The target is a DUF930 domain-containing protein from an unclassified Mesorhizobium; the sequence may be one domain of it.

Target: MEIPTEEEARASLQAAKPSDWPNLQLSLGQCDKDTLGPGVRCAVDVTYDGLGGQKKRQSIVGFFKTPSGWMASLYQ

Starting nanobody, numbered sequentially from its first residue: QVQLVESGGGLVQAGDSLRLSCAASGRTDSLLFMGWFRQAPGKERERVASIILADGSTDYADSVKGRFTISRDNAKRTLYLQMNTLKPEDTAVYYCAAYSRDFNWYWGQGTQVTVSS

Backbone model:
């Protein structure tokens, strides 16, 4: 099971929502085989700059690899 | 906006084959991957097969590996699911879905597949 590095995960998530995550930092938790998209789904802890200071969020994000690199798939 | 329309479902007997089709229209150039999903009564929807459009790489649920094949035509507007050696456990509504660069999921209305023993 191929898993992104924390920097690959950070960069792919930043690219998916570039205006939502100013100064995005990401900590990668457990990853399992994704059941919706291809690749893996991982627990992530993110920190980013928001109005009034830093924001923290815990989320589940999918990650899949393409010839151009890792991409994030978002669960809504 | 992308629209997906499935066809090819029906009633068959165990051991039979079926081929599902999914016609995609609209802004299909924005799609990143497509897949087939199914939902049986009382169960959660599960991914059956997916294809990453950039490189054609595929992935399958363990329950269908070796029996089902996802593919698409040269125009890349129709997604197929070839289902061989069907089992009663494959009975479900099958959905075509796609994920796009606009970070939205698009879903078809589904096609019923019923496999009798």
């Amino acid at each position: 099971m191929e898993i992104p590095t924390e920097e690959e995960a950070r960069a792919s998530l930043q690219a998916a929502k570039p205006s939502d995550w100013p100064n995005l930092q990401l900590s990668l938790g457990q990853c399992d085989k994704d059941t919706l998209g291809p690749g893996v789904r991982c627990a992530v802890d993110v920190t980013y700059d928001g109005l009034g200071g830093q924001k923290k969020r815990q989320s589940i994000v999918g990650f899949f690899k393409t010839p151009s690199g890792w991409m994030a798939s978002l669960y809504q | 906006q992308v629209q997906l329309v499935e066809s090819g479902g029906g009633l068959v007997q165990a051991g039979d084959s079926l081929r599902l089709s999914c016609a995609a229209s609209g802004r299909t150039d924005s799609l990143l991957f497509m897949g087939w999903f199914r939902q049986a009564p009382g169960k959660e929807r599960e991914r059956v097969a997916s294809i990453i459009l950039a490189d054609g790489s595929t992935d399958y649920a363990d329950s269908v590996k070796g029996r089902f094949t996802i593919s698409r035509d040269n125009a890349k507007r129709t997604l197929y699911l070839q289902m061989n050696t069907l089992k009663p456990e494959d009975t479900a509504v099958y959905y075509c879905a796609a994920y796009s660069r606009d970070f939205n999921w698009y879903w078809g209305q589904g096609t019923q597949v019923t496999v009798s023993s």

All structures here are models, and whether a swap strengthens, weakens or maintains binding is a computed judgement, not a measurement.

The first candidate is compared with the starting design, which serves as the reference. It carries p.Ser50Arg in CDR2 and p.Tyr99Gln in CDR3. Ser50 only grazes the target's Pro38, while Tyr99 packs against Ser73 and its side chain hydrogen-bonds to the backbone of Leu74. The candidate comes out behind in the prediction, and the reference stays. Neither new residue is placed reliably, so there are no new contacts to read. One likely factor is that Arg50 brings bulk and charge to a spot beside a nonpolar proline.

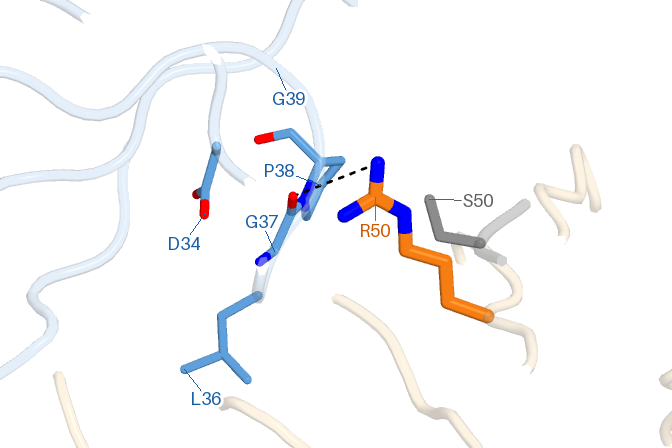
Close-up of p.Ser50Arg, with the old side chain gray, the new one orange and target residues including Leu36, Gly37 and Pro38 blue. In every panel, a dashed line is a polar contact in that particular model; the text counts only contacts that most of the models share.

The next candidate makes two swaps in CDR3, p.Tyr99Arg and p.Phe103Trp. Tyr99 has the contacts just described; Phe103 packs on the target's Ala16 and Leu74, and its backbone hydrogen-bonds to Gln76. The modelled interface improves by a wide margin, and this candidate becomes the reference. Arg99 keeps the bond to the Leu74 backbone, adds one to Ser73 and packs on Tyr75. Trp103 loses the Gln76 bond but spreads over Leu13, Ala16, Lys17, Ala72, Ser73 and Leu74. The larger aromatic surface probably helps, though the two swaps are not separated.

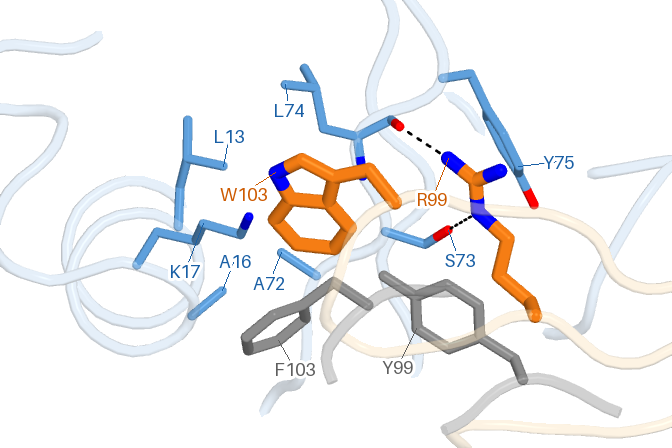
Close-up of p.Tyr99Arg and p.Phe103Trp beside the target's Leu13, Ala16, Lys17, Ser73, Leu74 and Tyr75.

Now p.Leu32Ile in CDR1 is paired with p.Asp55Gly in CDR2. Leu32 packs on the target's Phe64 and Ser73, and Asp55 lies against Pro67. This candidate is predicted to bind far worse, so the reference is unchanged. The model gives no dependable position for either new residue. Isoleucine is about as large and as nonpolar as leucine, so simple chemistry does not account for the size of the drop.

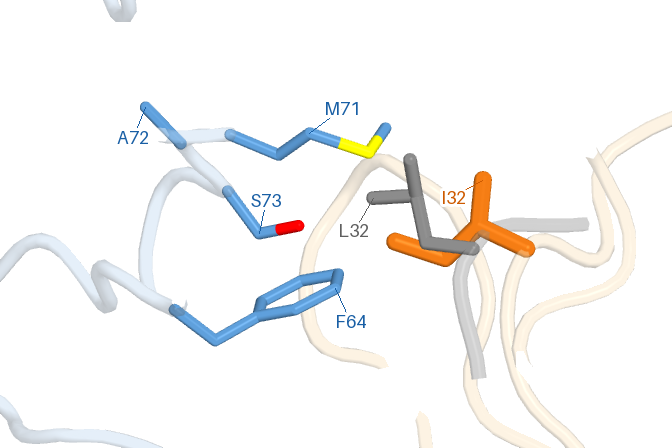
Close-up of p.Leu32Ile near the target's Phe64, Met71, Ala72 and Ser73.

The same p.Leu32Ile returns, this time with p.Asp55Ile. The old residues and their contacts are as before: Leu32 on Phe64 and Ser73, Asp55 on Pro67. Again the prediction puts the candidate far behind, and the reference holds. The pose is too uncertain to show what either isoleucine touches. A nonpolar side chain facing Pro67 might look favorable, but here it brings no predicted gain, and the contacts do not say why.

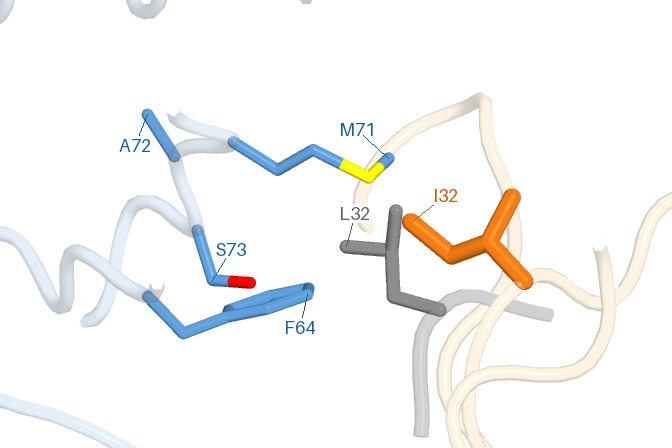
Close-up of p.Leu32Ile, from the pairing with p.Asp55Ile, near the target's Phe64, Met71, Ala72 and Ser73.

Another candidate combines p.Leu32Phe with p.Ala54Arg in CDR2. Leu32 still sits on Phe64 and Ser73, and the small Ala54 packs on the target's Thr66. Together the swaps are predicted to impair binding severely, and the reference is kept. No trustworthy contacts emerge for Phe32 or Arg54. Both side chains are larger than those they replace, so crowding is a plausible cause.

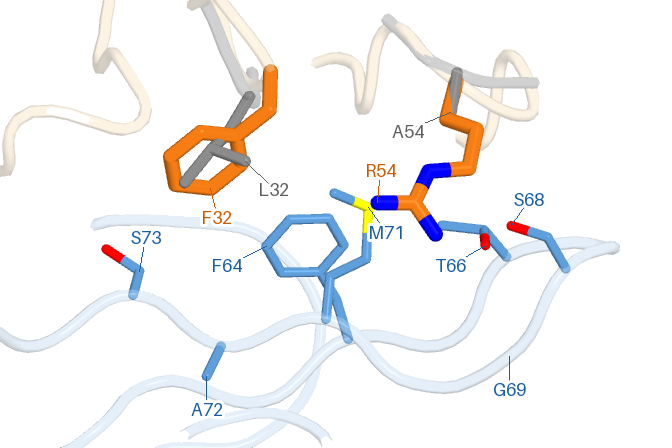
Close-up of p.Leu32Phe and p.Ala54Arg, laid onto the earlier design's pose, near the target's Phe64, Thr66, Met71 and Ser73.

Two CDR2 swaps follow, p.Ser50Val and p.Asp59Glu. Ser50 lightly touches the target's Gly37 and Pro38; Asp59 forms a salt bridge with Lys33. The candidate comes out ahead in the prediction and becomes the reference. Val50 packs on Pro38. Glu59 gives up the salt bridge, packs on Pro38 and hydrogen-bonds to the backbone of Gly39, while the binder's Arg47 newly packs on Leu36. A nonpolar valine suits a proline surface, which may contribute, but the pair is scored together.

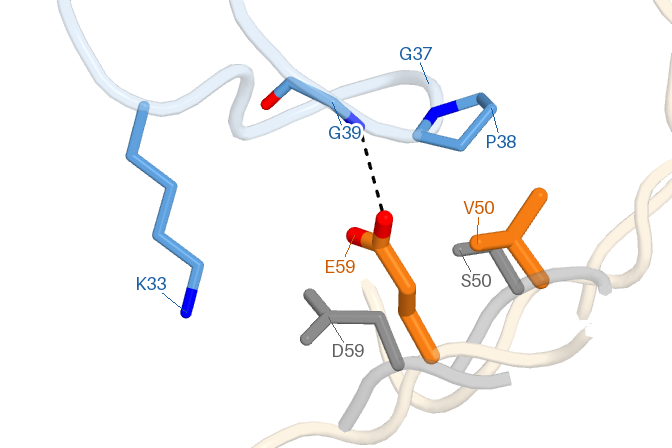
Close-up of p.Ser50Val and p.Asp59Glu around the target's Lys33, Gly37, Pro38 and Gly39.

Attention moves to p.Ile52Phe in CDR2 with p.Arg99Lys in CDR3. Ile52 packs on the target's Pro38 and Phe64. Arg99 hydrogen-bonds to Ser73 and to the backbone of Leu74, and packs on Tyr75. Binding is predicted to be far worse, so neither swap is carried forward. With the new arrangement unresolved, any explanation is tentative; the larger Phe52 may not fit where isoleucine does.

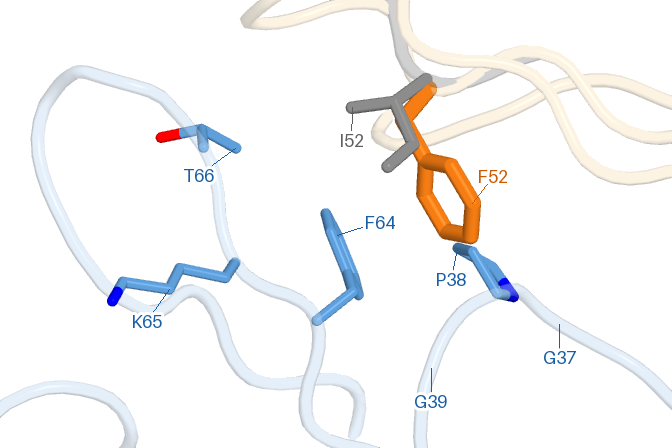
Close-up of p.Ile52Phe, laid onto the earlier design's pose, near the target's Pro38, Phe64 and Thr66.

p.Ile52Phe appears again, now alongside p.Trp103Phe. Ile52 has the same two partners, Pro38 and Phe64, while Trp103 covers Ala16, Lys17, Ala72, Ser73 and Leu74 on the target. The modelled interface deteriorates sharply and the reference remains. The model does not settle on positions for the two phenylalanines. At 103, the smaller ring offers less surface than tryptophan, a likely part of the loss.

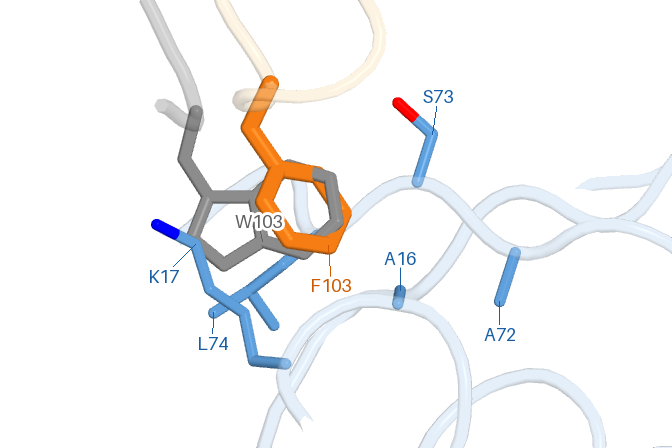
Close-up of p.Trp103Phe near the target's Ala16, Lys17, Ala72, Ser73 and Leu74.

In CDR3, p.Arg99Tyr is joined by p.Arg101Tyr. Arg99 holds Ser73, the Leu74 backbone and Tyr75; Arg101 makes only slight contact with the target's Lys17 and Met71. This candidate is predicted to bind worse, and the reference stays in place. Tyr99 hydrogen-bonds to the backbones of Ala72 and Leu74 and packs on Ser73, but Tyr101 has no lasting partner. Leu32 gains packing on Phe64 and Met71, whereas Trp103 loses Ser73. The missing Arg99 contacts with Tyr75 and the Ser73 hydrogen bond may outweigh the gains.

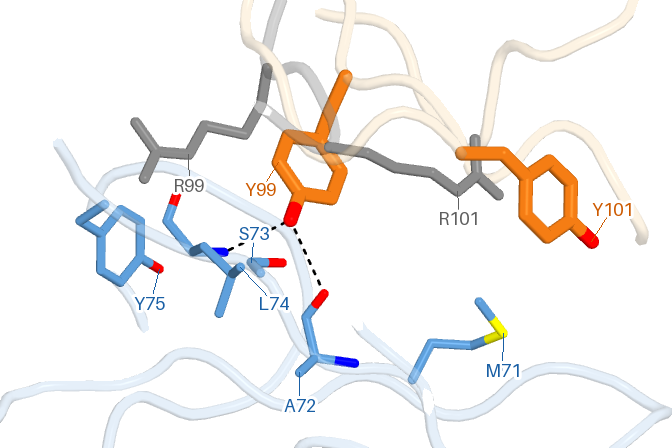
Close-up of p.Arg99Tyr and p.Arg101Tyr near the target's Met71, Ala72, Ser73, Leu74 and Tyr75.

Next come p.Leu32Tyr and p.Asp55Asn. In the current reference Leu32 packs on the target's Ser73, and Asp55 on Pro67. The result is a large predicted loss of binding, with no change of reference. Neither replacement has a contact that can be trusted. Tyr32 is bulkier and more polar than leucine, which may make it hard to accommodate, although Asn55 could share the blame.

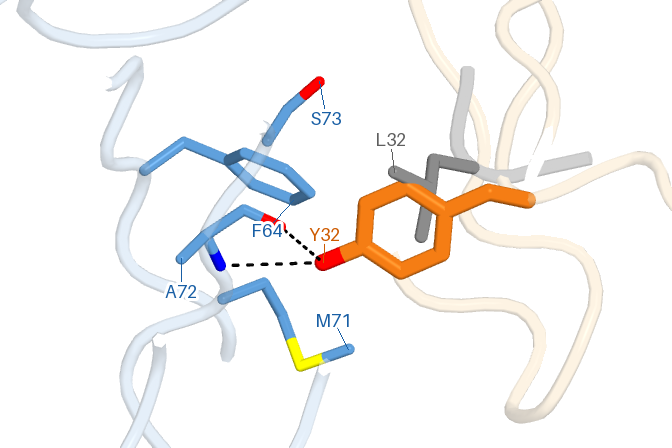
Close-up of p.Leu32Tyr near the target's Phe64, Met71, Ala72 and Ser73.

p.Asp55Leu and p.Arg99Lys are made together. Asp55 rests against Pro67, and Arg99 has its hydrogen bonds to Ser73 and the Leu74 backbone plus packing on Tyr75. The candidate falls far behind in the prediction; the reference survives. Its contacts cannot be assigned. Lysine keeps the positive charge of arginine, so charge alone is probably not enough at 99, but Leu55 may also be at fault.

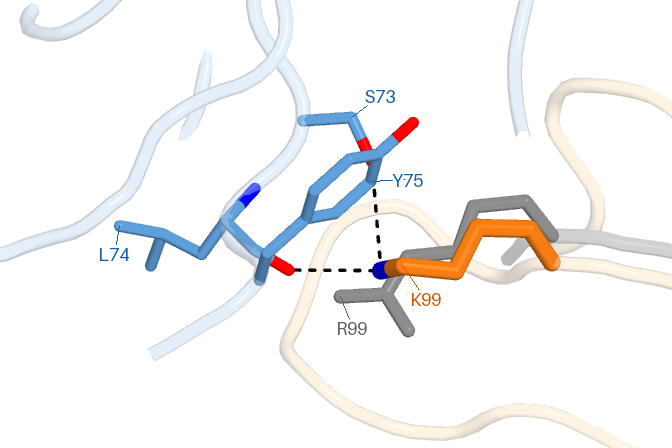
Close-up of p.Arg99Lys near the target's Ser73, Leu74 and Tyr75.

p.Arg99Ile is then combined with p.Arg101Tyr. The old Arg99 makes the same hydrogen bonds and Tyr75 contact, and Arg101 still only brushes Lys17 and Met71. Binding is predicted to be far worse, and the reference is retained. No reliable new contacts appear. With Tyr101 common to both, Ile99 fares worse than Tyr99 did, plausibly because an isoleucine side chain cannot hydrogen-bond.

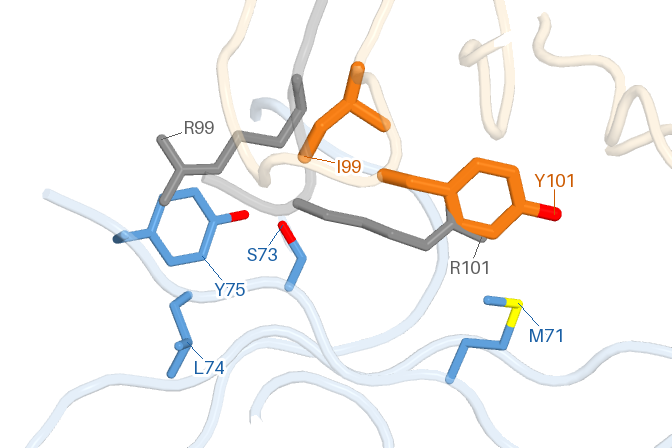
Close-up of p.Arg99Ile and p.Arg101Tyr near the target's Met71, Ser73, Leu74 and Tyr75.

Back in CDR2, p.Ile52Arg is tried with p.Asp55Glu. Ile52 packs on Pro38 and Phe64, and Asp55 on Pro67. The pair is predicted to impair binding strongly, leaving the reference as it was. The model cannot place either new side chain with confidence. A charged arginine is a poor match for the proline and phenylalanine that Ile52 faces, which probably matters more than lengthening an acidic residue at 55.

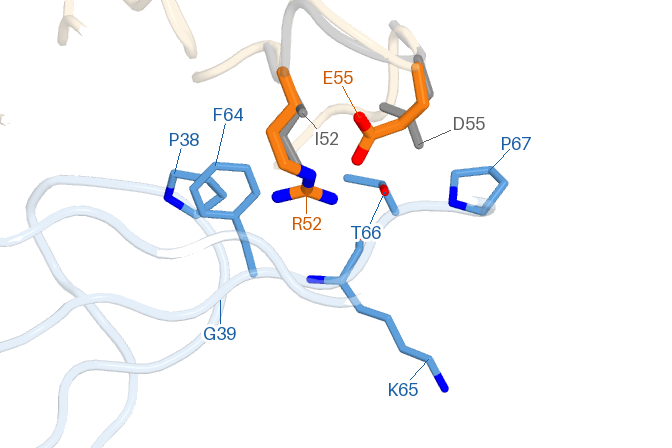
Close-up of p.Ile52Arg and p.Asp55Glu, laid onto the earlier design's pose, near the target's Pro38, Phe64, Thr66 and Pro67.

A milder pair in the same loop is p.Ile52Leu with p.Ala54Ile. Ile52 has its usual Pro38 and Phe64 packing; Ala54 lightly touches the target's Thr66 and Met71. Even so, the modelled interface deteriorates greatly, and the reference does not change. Leu52 keeps both partners and Ile54 packs on Met71, so the listed contacts do not explain the fall.

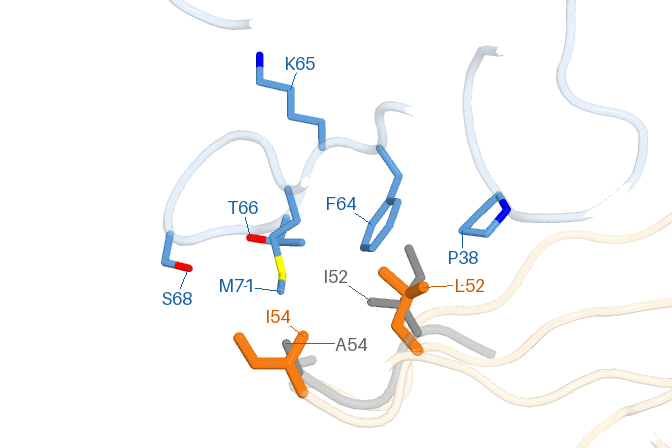
Close-up of p.Ile52Leu and p.Ala54Ile near the target's Pro38, Phe64, Thr66 and Met71.

p.Phe33Thr in CDR1 accompanies p.Trp103Leu in CDR3. Phe33 packs on the target's Gly37, Pro38 and Phe64, while Trp103 covers Ala16, Lys17, Ala72, Ser73 and Leu74. The candidate is far behind in the prediction, and the reference stands. Its new contacts remain undefined. Both swaps replace a large aromatic side chain with a smaller one, so lost packing surface is the likely reason.

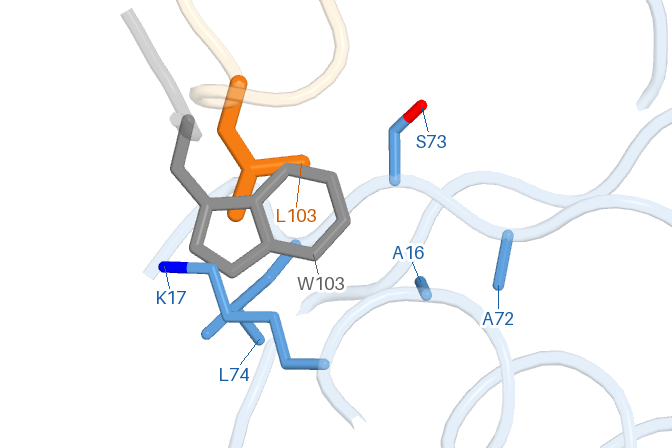
Close-up of p.Trp103Leu near the target's Ala16, Lys17, Ala72, Ser73 and Leu74.

p.Leu32Gly and p.Asp55Gly remove two side chains at once. Leu32 packs on Ser73, and Asp55 on Pro67. The candidate is predicted to bind better and replaces the reference. Gly32 and Gly55 barely reach Phe64 and Pro67, yet Ala54 now packs on Thr66, Arg101 on Met71 and Trp103 on Leu13, while Trp105 loses Tyr75. Less bulk may let neighboring residues settle closer. p.Asp55Gly was far behind earlier beside Ile32, but the reference was different then, so the credit cannot be divided.

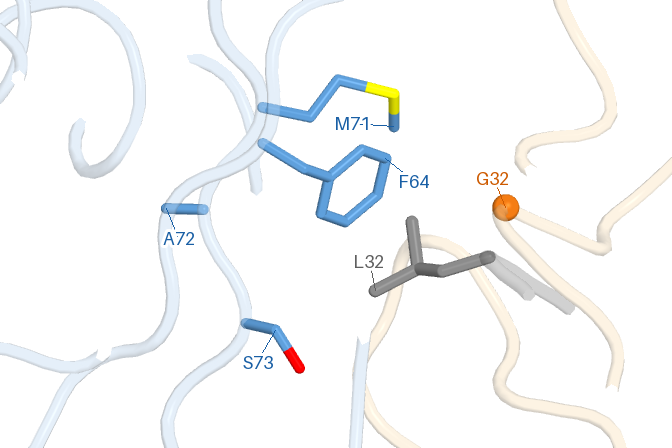
Close-up of p.Leu32Gly near the target's Phe64, Met71, Ala72 and Ser73.

This last candidate is the overall best, predicted to bind far better than the starting design, with a confident modelled interface.

Final design: QVQLVESGGGLVQAGDSLRLSCAASGRTDSLGFMGWFRQAPGKERERVAVIILAGGSTEYADSVKGRFTISRDNAKRTLYLQMNTLKPEDTAVYYCAARSRDWNWYWGQGTQVTVSS

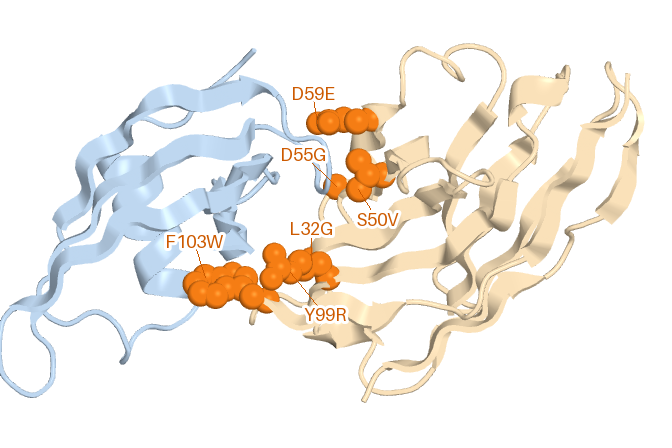
The whole final complex, with the target pale blue, the binder pale orange and side chains that differ from the start shown as orange spheres.

The predictions favor a binder that keeps a broad aromatic residue at 103. Trp103 spans the target from Leu13 to Trp21 and from Ala72 to Leu74, and candidates with phenylalanine or leucine there fall far behind, though always with a partner swap. Position 99 favors arginine, which combines hydrogen bonds to Ser73 and the Leu74 backbone with packing on Tyr75; lysine, tyrosine and isoleucine all come in paired candidates that lose ground.

Around Pro38 and Phe64, the favored surface is nonpolar: Phe33, Val50 and Ile52. Every tested change at 52 accompanies a large predicted loss, even the conservative leucine. Glu59 complements this patch through Pro38 and the Gly39 backbone. Framework residues Phe37 and Arg47 also contribute, contacting Leu36 and, for Arg47, the backbones of Asp34 and Gly37, but they are never varied.

Small residues look safest at 54, where arginine and isoleucine both accompany large losses. At 32 and 55, glycine is favored only as a pair; larger residues at 32, and other replacements at 55, do poorly in their combinations. What to avoid, then, is bulk at 32 and 54, charge at 50 or 52, and trimming the aromatic surface at 103.